# Mutating a minibinder against holo-[acyl-carrier-protein] synthase

The starting design was a helical minibinder of 69 residues, with its second and third helices lying across the β-strands of bacterial holo-[acyl-carrier-protein] synthase. All structures and outcomes here were predicted rather than measured, and real binding may differ.

Target sequence: MEVFGIGIDIVEIGRIEETLERHGERFLEKILTEAERAYCLSHKRPAVHVAARFAAKEAISKAFGTGIGKDLGWLDVEVIRHETGAPLVRLYGAGAVFARSVGIAEVKISISHARDYAVAHAMAMIR

Starting design: SLVEELEKEFLALLEELKADGEIYSMFKMVYRAFKQKESYFSDKFKIQFFTTMIKLSKKMLKKMAEAAQ

Predicted structure:
């Protein structure tokens, strides 16, 4: 199995909080699946987990070489939790079609956060 | 090699990030995850990774310095 691409992104949590205050659930519906929204909102400070998913999707878009757009939209990517708590990635829609067309078989991510920032690293794997 | 030079430069910046333990731990975790899978990466991707980590570390050090003023 070989690497197709990698991406890294850092998101300022305070900017996510500001956007949530201004736009509410409409912002979350634009960038997160229903399952992701339920997960983030179950926490005391949802913005931490929203920022992590935002960073992860940006990092994945960089690993794909597409950016967020028609080939890989926000809702084409879902960050889920393995039984161990590890983050996993599921692709849908145009993003799944793009991944298949270029031979991406797996997307791996790592996520970490501090008080004011979240970071994600993404790795797109062929075969 | 260029990879070794870039890694050395990143690690020096990581030491400076210790001024904020949470930011340090965040960057260190990404670095450790990368190192754990290092054998999967060509030199091209190692260069990309460390170049990006250097850029992000410098951006973070600048923000930390601004906050301290």
């Amino acid at each position: 199995m070989e690497v197709f691409g990698i991406g890294i992104d850092i998101v300022e949590i305070g900017r996510i909080e500001e956007t949530l205050e201004r736009h509410g659930e409409r912002f979350l519906e634009k960038i997160l699946t229903e399952a992701e929204r339920a997960y983030c909102l179950s926490h005391k400070r949802p913005a931490v987990h929203v920022a992590a998913r935002f960073a992860a999707k940006e990092a994945i878009s960089k690993a794909f070489g597409t950016g967020i757009g028609k080939d890989l939209g926000w809702l084409d990517v879902e960050v889920i939790r393995h039984e161990t708590g590890a983050p996993l990635v599921r692709l849908y829609g145009a993003g799944a079609v793009f991944a298949r067309s270029v031979g991406i078989a797996e997307v791996k991510i790592s996520i970490s956060h501090a008080r004011d920032y979240a970071v994600a690293h993404a790795m797109a794997m062929i075969r | 090699s260029l990879v070794e030079e870039l890694e050395k430069e990143f690690l020096a910046l990581l030491e400076e990030l210790k001024a904020d333990g949470e930011i340090y731990s965040m960057f260190k975790m990404v670095y450790r995850a990368f190192k754990q899978k290092e054998s999967y990466f060509s030199d091209k991707f190692k260069i990309q990774f460390f170049t990006t980590m250097i850029k992000l570390s410098k951006k973070m050090l600048k923000k930390m310095a601004e906050a301290a003023q």

On binder helix 2, E22 hydrogen-bonded to the backbone of target R115, M26 lay against the target's S112, H113, Y117, A118 and V119, and V30 rested on target V119 and H121. In the binder loop that followed, F41 met target V3, I6 and M123. Along helix 3, binder F45 and Q48 covered the target from V3 to I6, while binder F49, T52, M53, L56 and M60 followed its hydrophobic I8 and I10.

Each step was made from, and compared with, the best design up to that point, called the reference.

## 1. S25A/S57A

By the model's reckoning, S25A/S57A was a far weaker binder than the starting design. Neither binder serine had a steady contact with the target, yet the variant could not be placed on it reliably. The contacts did not explain this result, and both serines were kept.

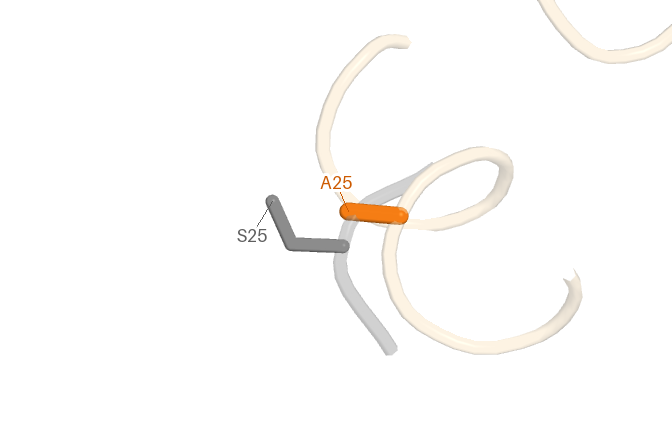
S25A, with the old side chain gray and the new one orange; target residues, blue in close-ups, are too distant to appear here. Each close-up shows one of several predicted models, with close polar atoms joined by dashes; the description keeps to bonds found in a majority of the models.

## 2. E22Q/F49Y

The E22Q/F49Y variant showed greatly reduced predicted binding and was set aside. Binder E22 had touched target A114 and R115, and binder F49 had packed against target I8 and H121. The mutations removed a charge from the first site and brought a hydroxyl to the second. No dependable complex emerged, and either change could have been responsible.

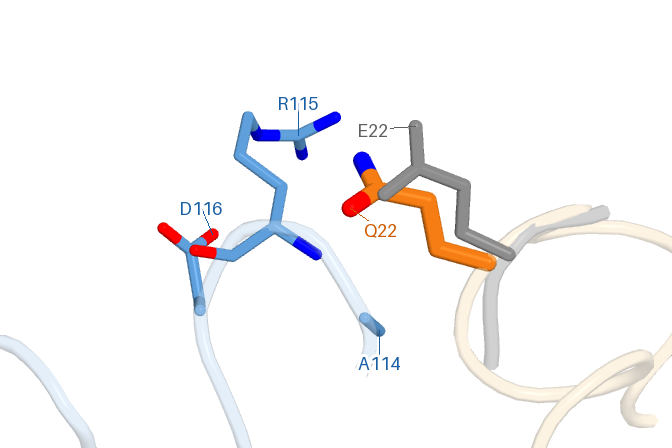
E22Q beside target A114, R115 and D116, with the variant laid onto the reference pose.

## 3. Q48R

The computed call for Q48R was that binding went sharply down. Binder Q48 had leaned on target I6 and hydrogen-bonded to its backbone, whereas the variant's placement was uncertain. A glutamine amide can pair neatly with an exposed backbone, a geometry that the longer, charged arginine may have been unable to match. Q48 stayed.

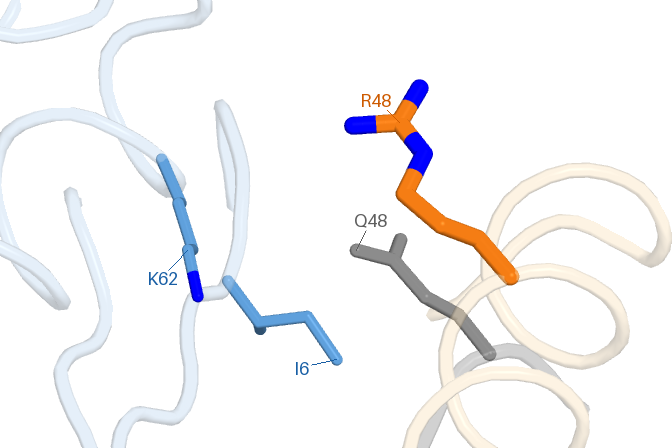
Q48R with target I6 and K62.

## 4. V30L/M60S

In the prediction, V30L/M60S made the design bind the target far worse, and the pair was dropped. Leucine added bulk where binder V30 had met target V119 and H121, while serine removed most of the side chain that had reached target I10 and Y117. Crowding and lost hydrophobic cover were both plausible, but there was no trustworthy pose to inspect.

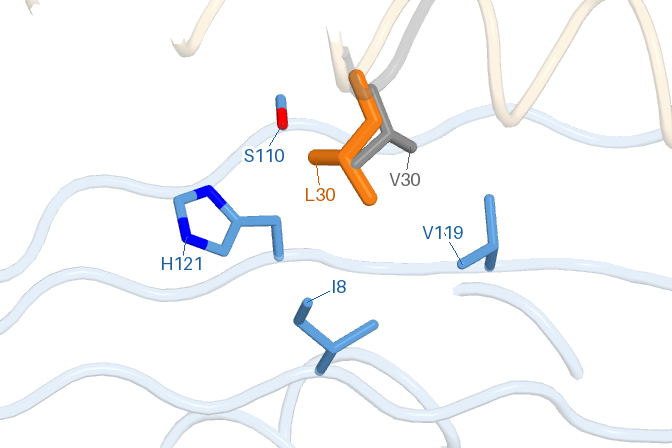
V30L overlaid on the reference pose, among target I8, S110, V119 and H121.

## 5. A33G

The model judged A33G a much weaker binder than the reference. Binder A33 had only grazed target S110, so lost contact hardly accounted for the absence of a convincing complex. Glycine makes a backbone more flexible and may have destabilized helix 2. It was not carried forward.

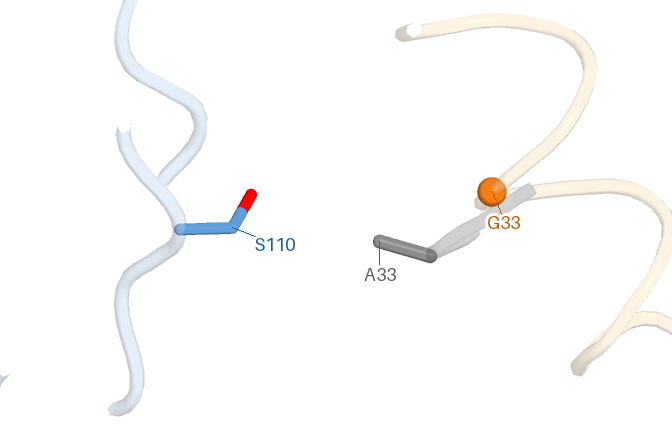
A33G next to target S110.

## 6. Q48F

The Q48F variant showed a large drop in modelled binding and was discarded. It found no well-defined position on the target. A phenylalanine side chain cannot make the hydrogen bond that binder Q48 had formed with the backbone of target I6. Together with Q48R, this suggested a need for a polar group of suitable reach and shape.

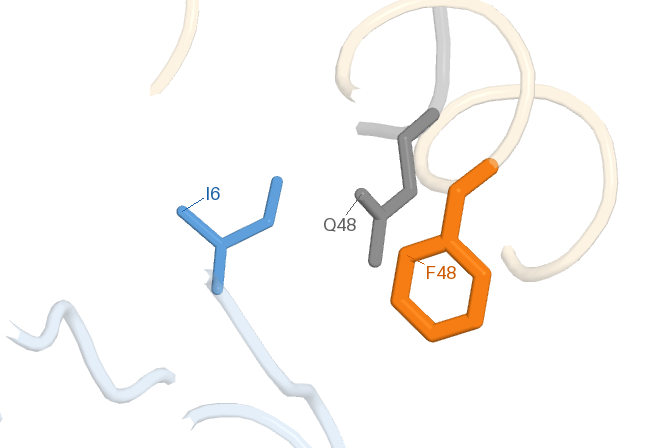
Q48F next to target I6.

## 7. E22W/M60Q

For E22W/M60Q, the call was that predicted binding fell steeply, leaving the starting design as the reference. A bulky ring replaced the glutamate beside target A114 and R115, and a polar amide replaced the methionine on target I10 and Y117. The resulting pose was unreliable, and the two effects could not be separated.

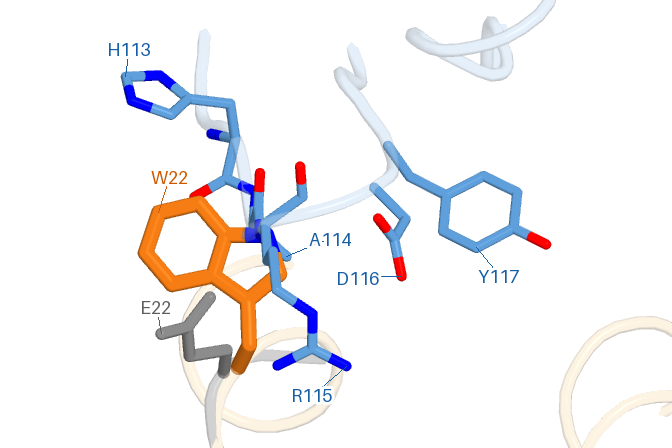
E22W superimposed on the reference pose, with target H113, A114, R115, D116 and Y117.

## 8. A33H

A33H made the design bind the target better, according to the model. Where alanine had scarcely reached target S110, binder H33 packed against it and formed a hydrogen bond. Histidine probably helped by filling unused space with a ring able to engage polar neighbours. This variant became the reference.

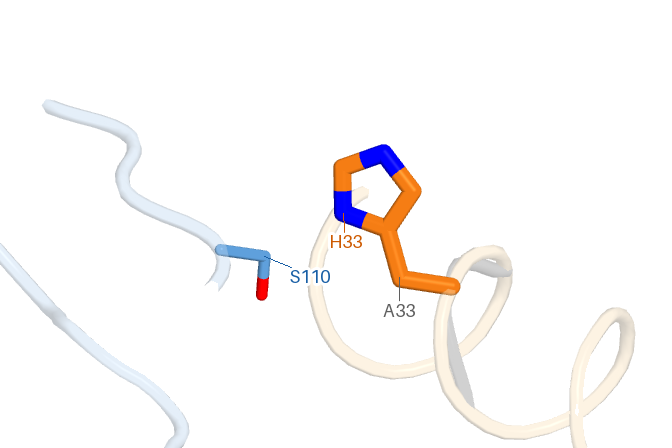
A33H next to target S110.

## 9. F41V/M53V

By the model's reckoning, F41V/M53V was a stronger binder than the reference, and both mutations were carried forward. Binder F41 had packed against target V3, I6 and M123, but V41 only brushed V3 and M123. Binder V53 likewise kept little of methionine's contact with target I8.

Elsewhere, binder H33 switched its hydrogen bond from target S110 to H121 and gained contact with target I109. Binder M26 traded target S112 for A114, and binder F45 lost target I6. Smaller side chains may have let the helices settle differently, although neither mutation could be credited alone.

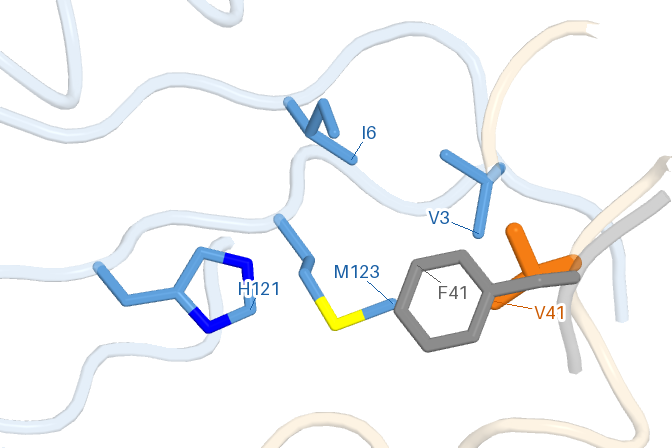
F41V with target V3, I6, H121 and M123.

## 10. M60F

The M60F variant showed reduced predicted binding and was not kept. Like methionine, binder F60 touched target I10 and Y117, but binder M26 lost target A118 and binder L56 lost target I8. The rigid ring may have fitted locally at the expense of packing elsewhere.

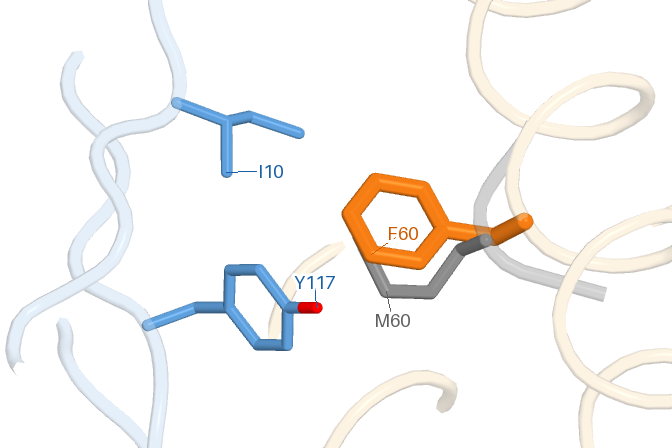
M60F with target I10 and Y117.

## 11. E22Q

The model's call for E22Q was that binding went down, so glutamate stayed. Binder Q22 preserved the contact with target A114 and the hydrogen bond to the R115 backbone, but lacked the salt bridge that E22 made with R115 in this reference. Binder M60 also lost target I10, while binder M26 regained target S112. Either the missing bridge or the shifted packing may have mattered in this particular pose.

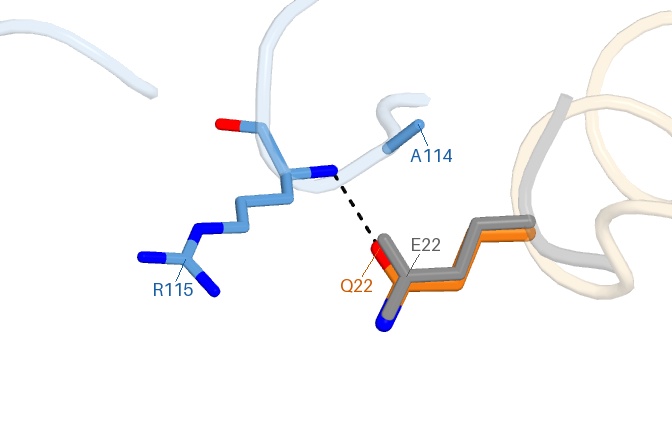
E22Q with target A114 and R115.

## 12. M60I

As modelled, M60I made the design bind the target about as well as before, and the reference was unchanged. Isoleucine retained the contacts with target I10 and Y117, as might be expected of an aliphatic residue near methionine's size. Other changes apparently balanced out: gains included a backbone hydrogen bond from binder M26 to target S112, and losses included binder F27 on target I10 and binder L56 on target I8.

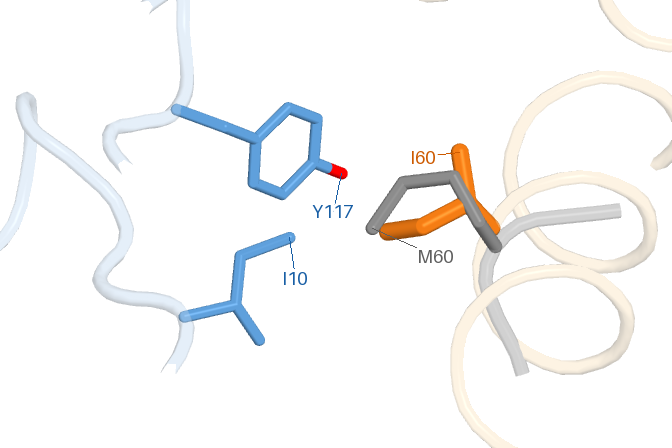
M60I with target I10 and Y117.

## 13. F45L

The model rated F45L a stronger binder than the reference. Binder F45 had lain on target V3, F4 and G5, and leucine kept V3 and G5. Binder H33 now packed against target H121 and M123, and binder V41 closed onto target V3, although binder K37, Y40 and Q48 lost packing with target K108, M125 and I6, respectively. The smaller hydrophobic residue may have allowed a closer fit around H33. F45L joined the reference.

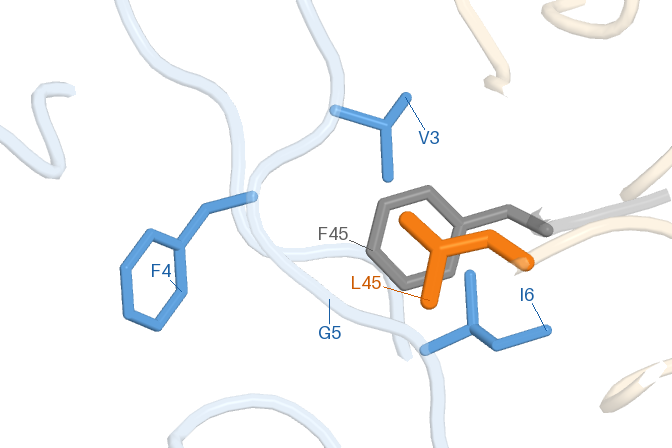
F45L with target V3, F4, G5 and I6.

## 14. M60W

The M60W variant showed severely reduced binding in the prediction and was rejected. Tryptophan still touched target I10 and Y117, while binder M26 lost target H113. That modest change did not explain so large an effect. The trend from isoleucine through phenylalanine to tryptophan, however, suggested that binder position 60 had limited room for aromatic bulk.

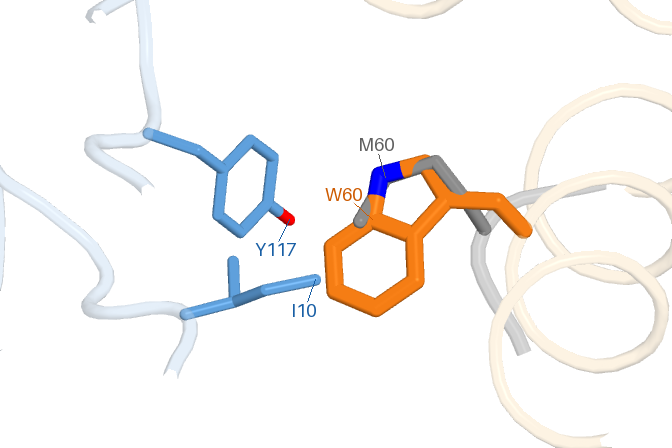
M60W with target I10 and Y117.

## 15. M29Y/V41M

For M29Y/V41M, the computed call was that binding stayed roughly flat, and neither mutation was adopted. Binder Y29 kept methionine's contact with target S110 but lost S112. Binder M41 reached beyond target V3 to I6 and M123, and binder Q48 regained packing on target I6. The mutations may each have been neutral, or their effects may have cancelled.

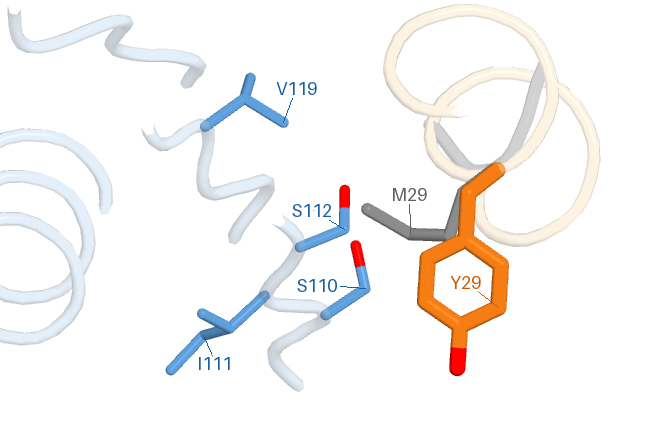
M29Y with target S110, I111, S112 and V119.

## 16. V53F

V53F was predicted to make the design bind the target worse, so valine remained. Binder F53 packed against target I8, which valine had only skimmed, and binder F34 and V41 both gained contact with target I6. The contacts alone did not explain the decline. One possibility was that the large ring disturbed how the helices sat together.

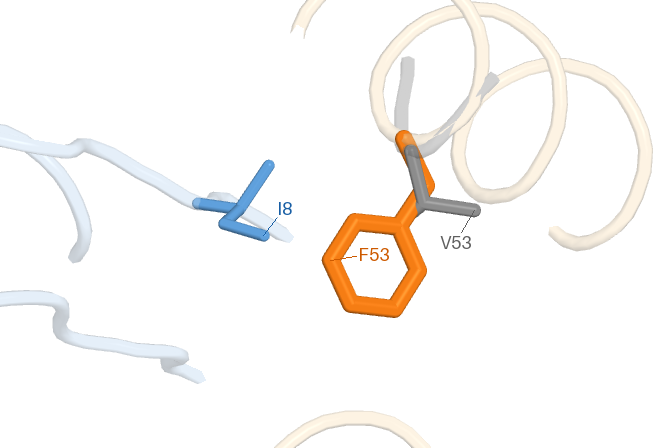
V53F next to target I8.

## 17. V41F

By the model's reckoning, V41F was about as good a binder as the reference, which kept V41. The restored phenylalanine again covered target V3, I6 and M123. Binder Y40 and Q48 recovered packing on target M125 and I6, respectively, while binder L45 lost target G5. This tolerance hinted that M53V had mattered more in step 9, but M53V was never tried alone, and F45L had since changed the surroundings.

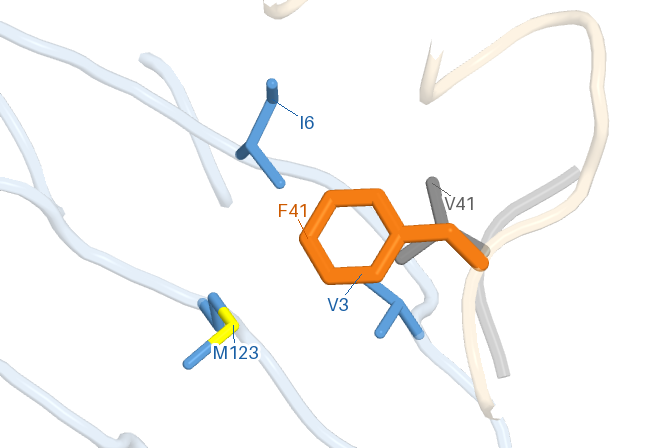
V41F with target V3, I6 and M123.

## 18. E22R

The E22R variant showed essentially unchanged predicted binding and was not taken up. Binder R22 stayed against target A114 but lost the hydrogen bond to the R115 backbone. Unlike in step 11, E22 in this reference had no salt bridge to lose, which may explain why even a charge reversal was tolerated.

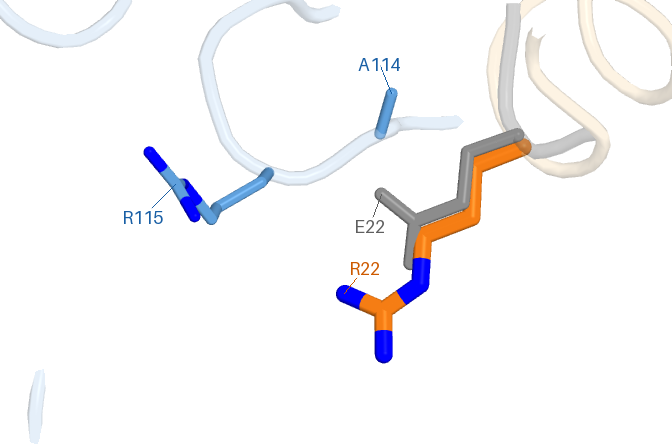
E22R with target A114 and R115.

## The final design

The best design overall was the variant from step 13, carrying A33H/F41V/F45L/M53V. It was predicted to bind far better than the starting design, and its interface was modelled with confidence.

Final sequence: SLVEELEKEFLALLEELKADGEIYSMFKMVYRHFKQKESYVSDKLKIQFFTTVIKLSKKMLKKMAEAAQ

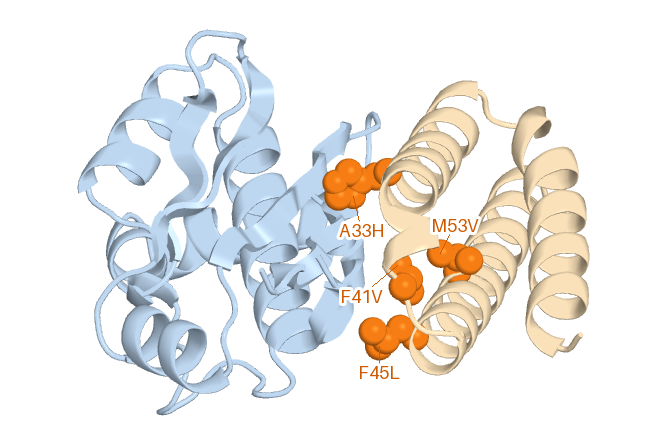
The final complex, with the target pale blue, the binder pale orange and the side chains that differ from the start as orange spheres.

## What this target wants from a binder

The predictions favored a mostly hydrophobic face across the target's strands, held by well-placed polar groups. Binder M26 and V30 covered the region around target V119, while binder F27, F49, T52, L56 and M60 lined target I8 and I10. Except for M60, these were never mutated alone, so their roles were inferred from contacts. Among polar residues, the model preferred histidine at binder position 33, against target S110 and H121, and glutamine at binder position 48, bonded to the backbone of target I6.

Moderate size was favored along binder helix 3: leucine at 45, valine at 53 (introduced together with V41), and methionine or isoleucine at 60. Binder position 41 accepted hydrophobic side chains of different sizes, and position 22 accepted glutamate or arginine, although glutamine fared worse in an earlier reference.

The predictions argued against glycine at binder position 33, arginine or phenylalanine at 48, and replacing both S25 and S57 with alanine. They also disfavored aromatic rings at binder positions 45, 53 and 60, even where a ring kept or added contact with the target.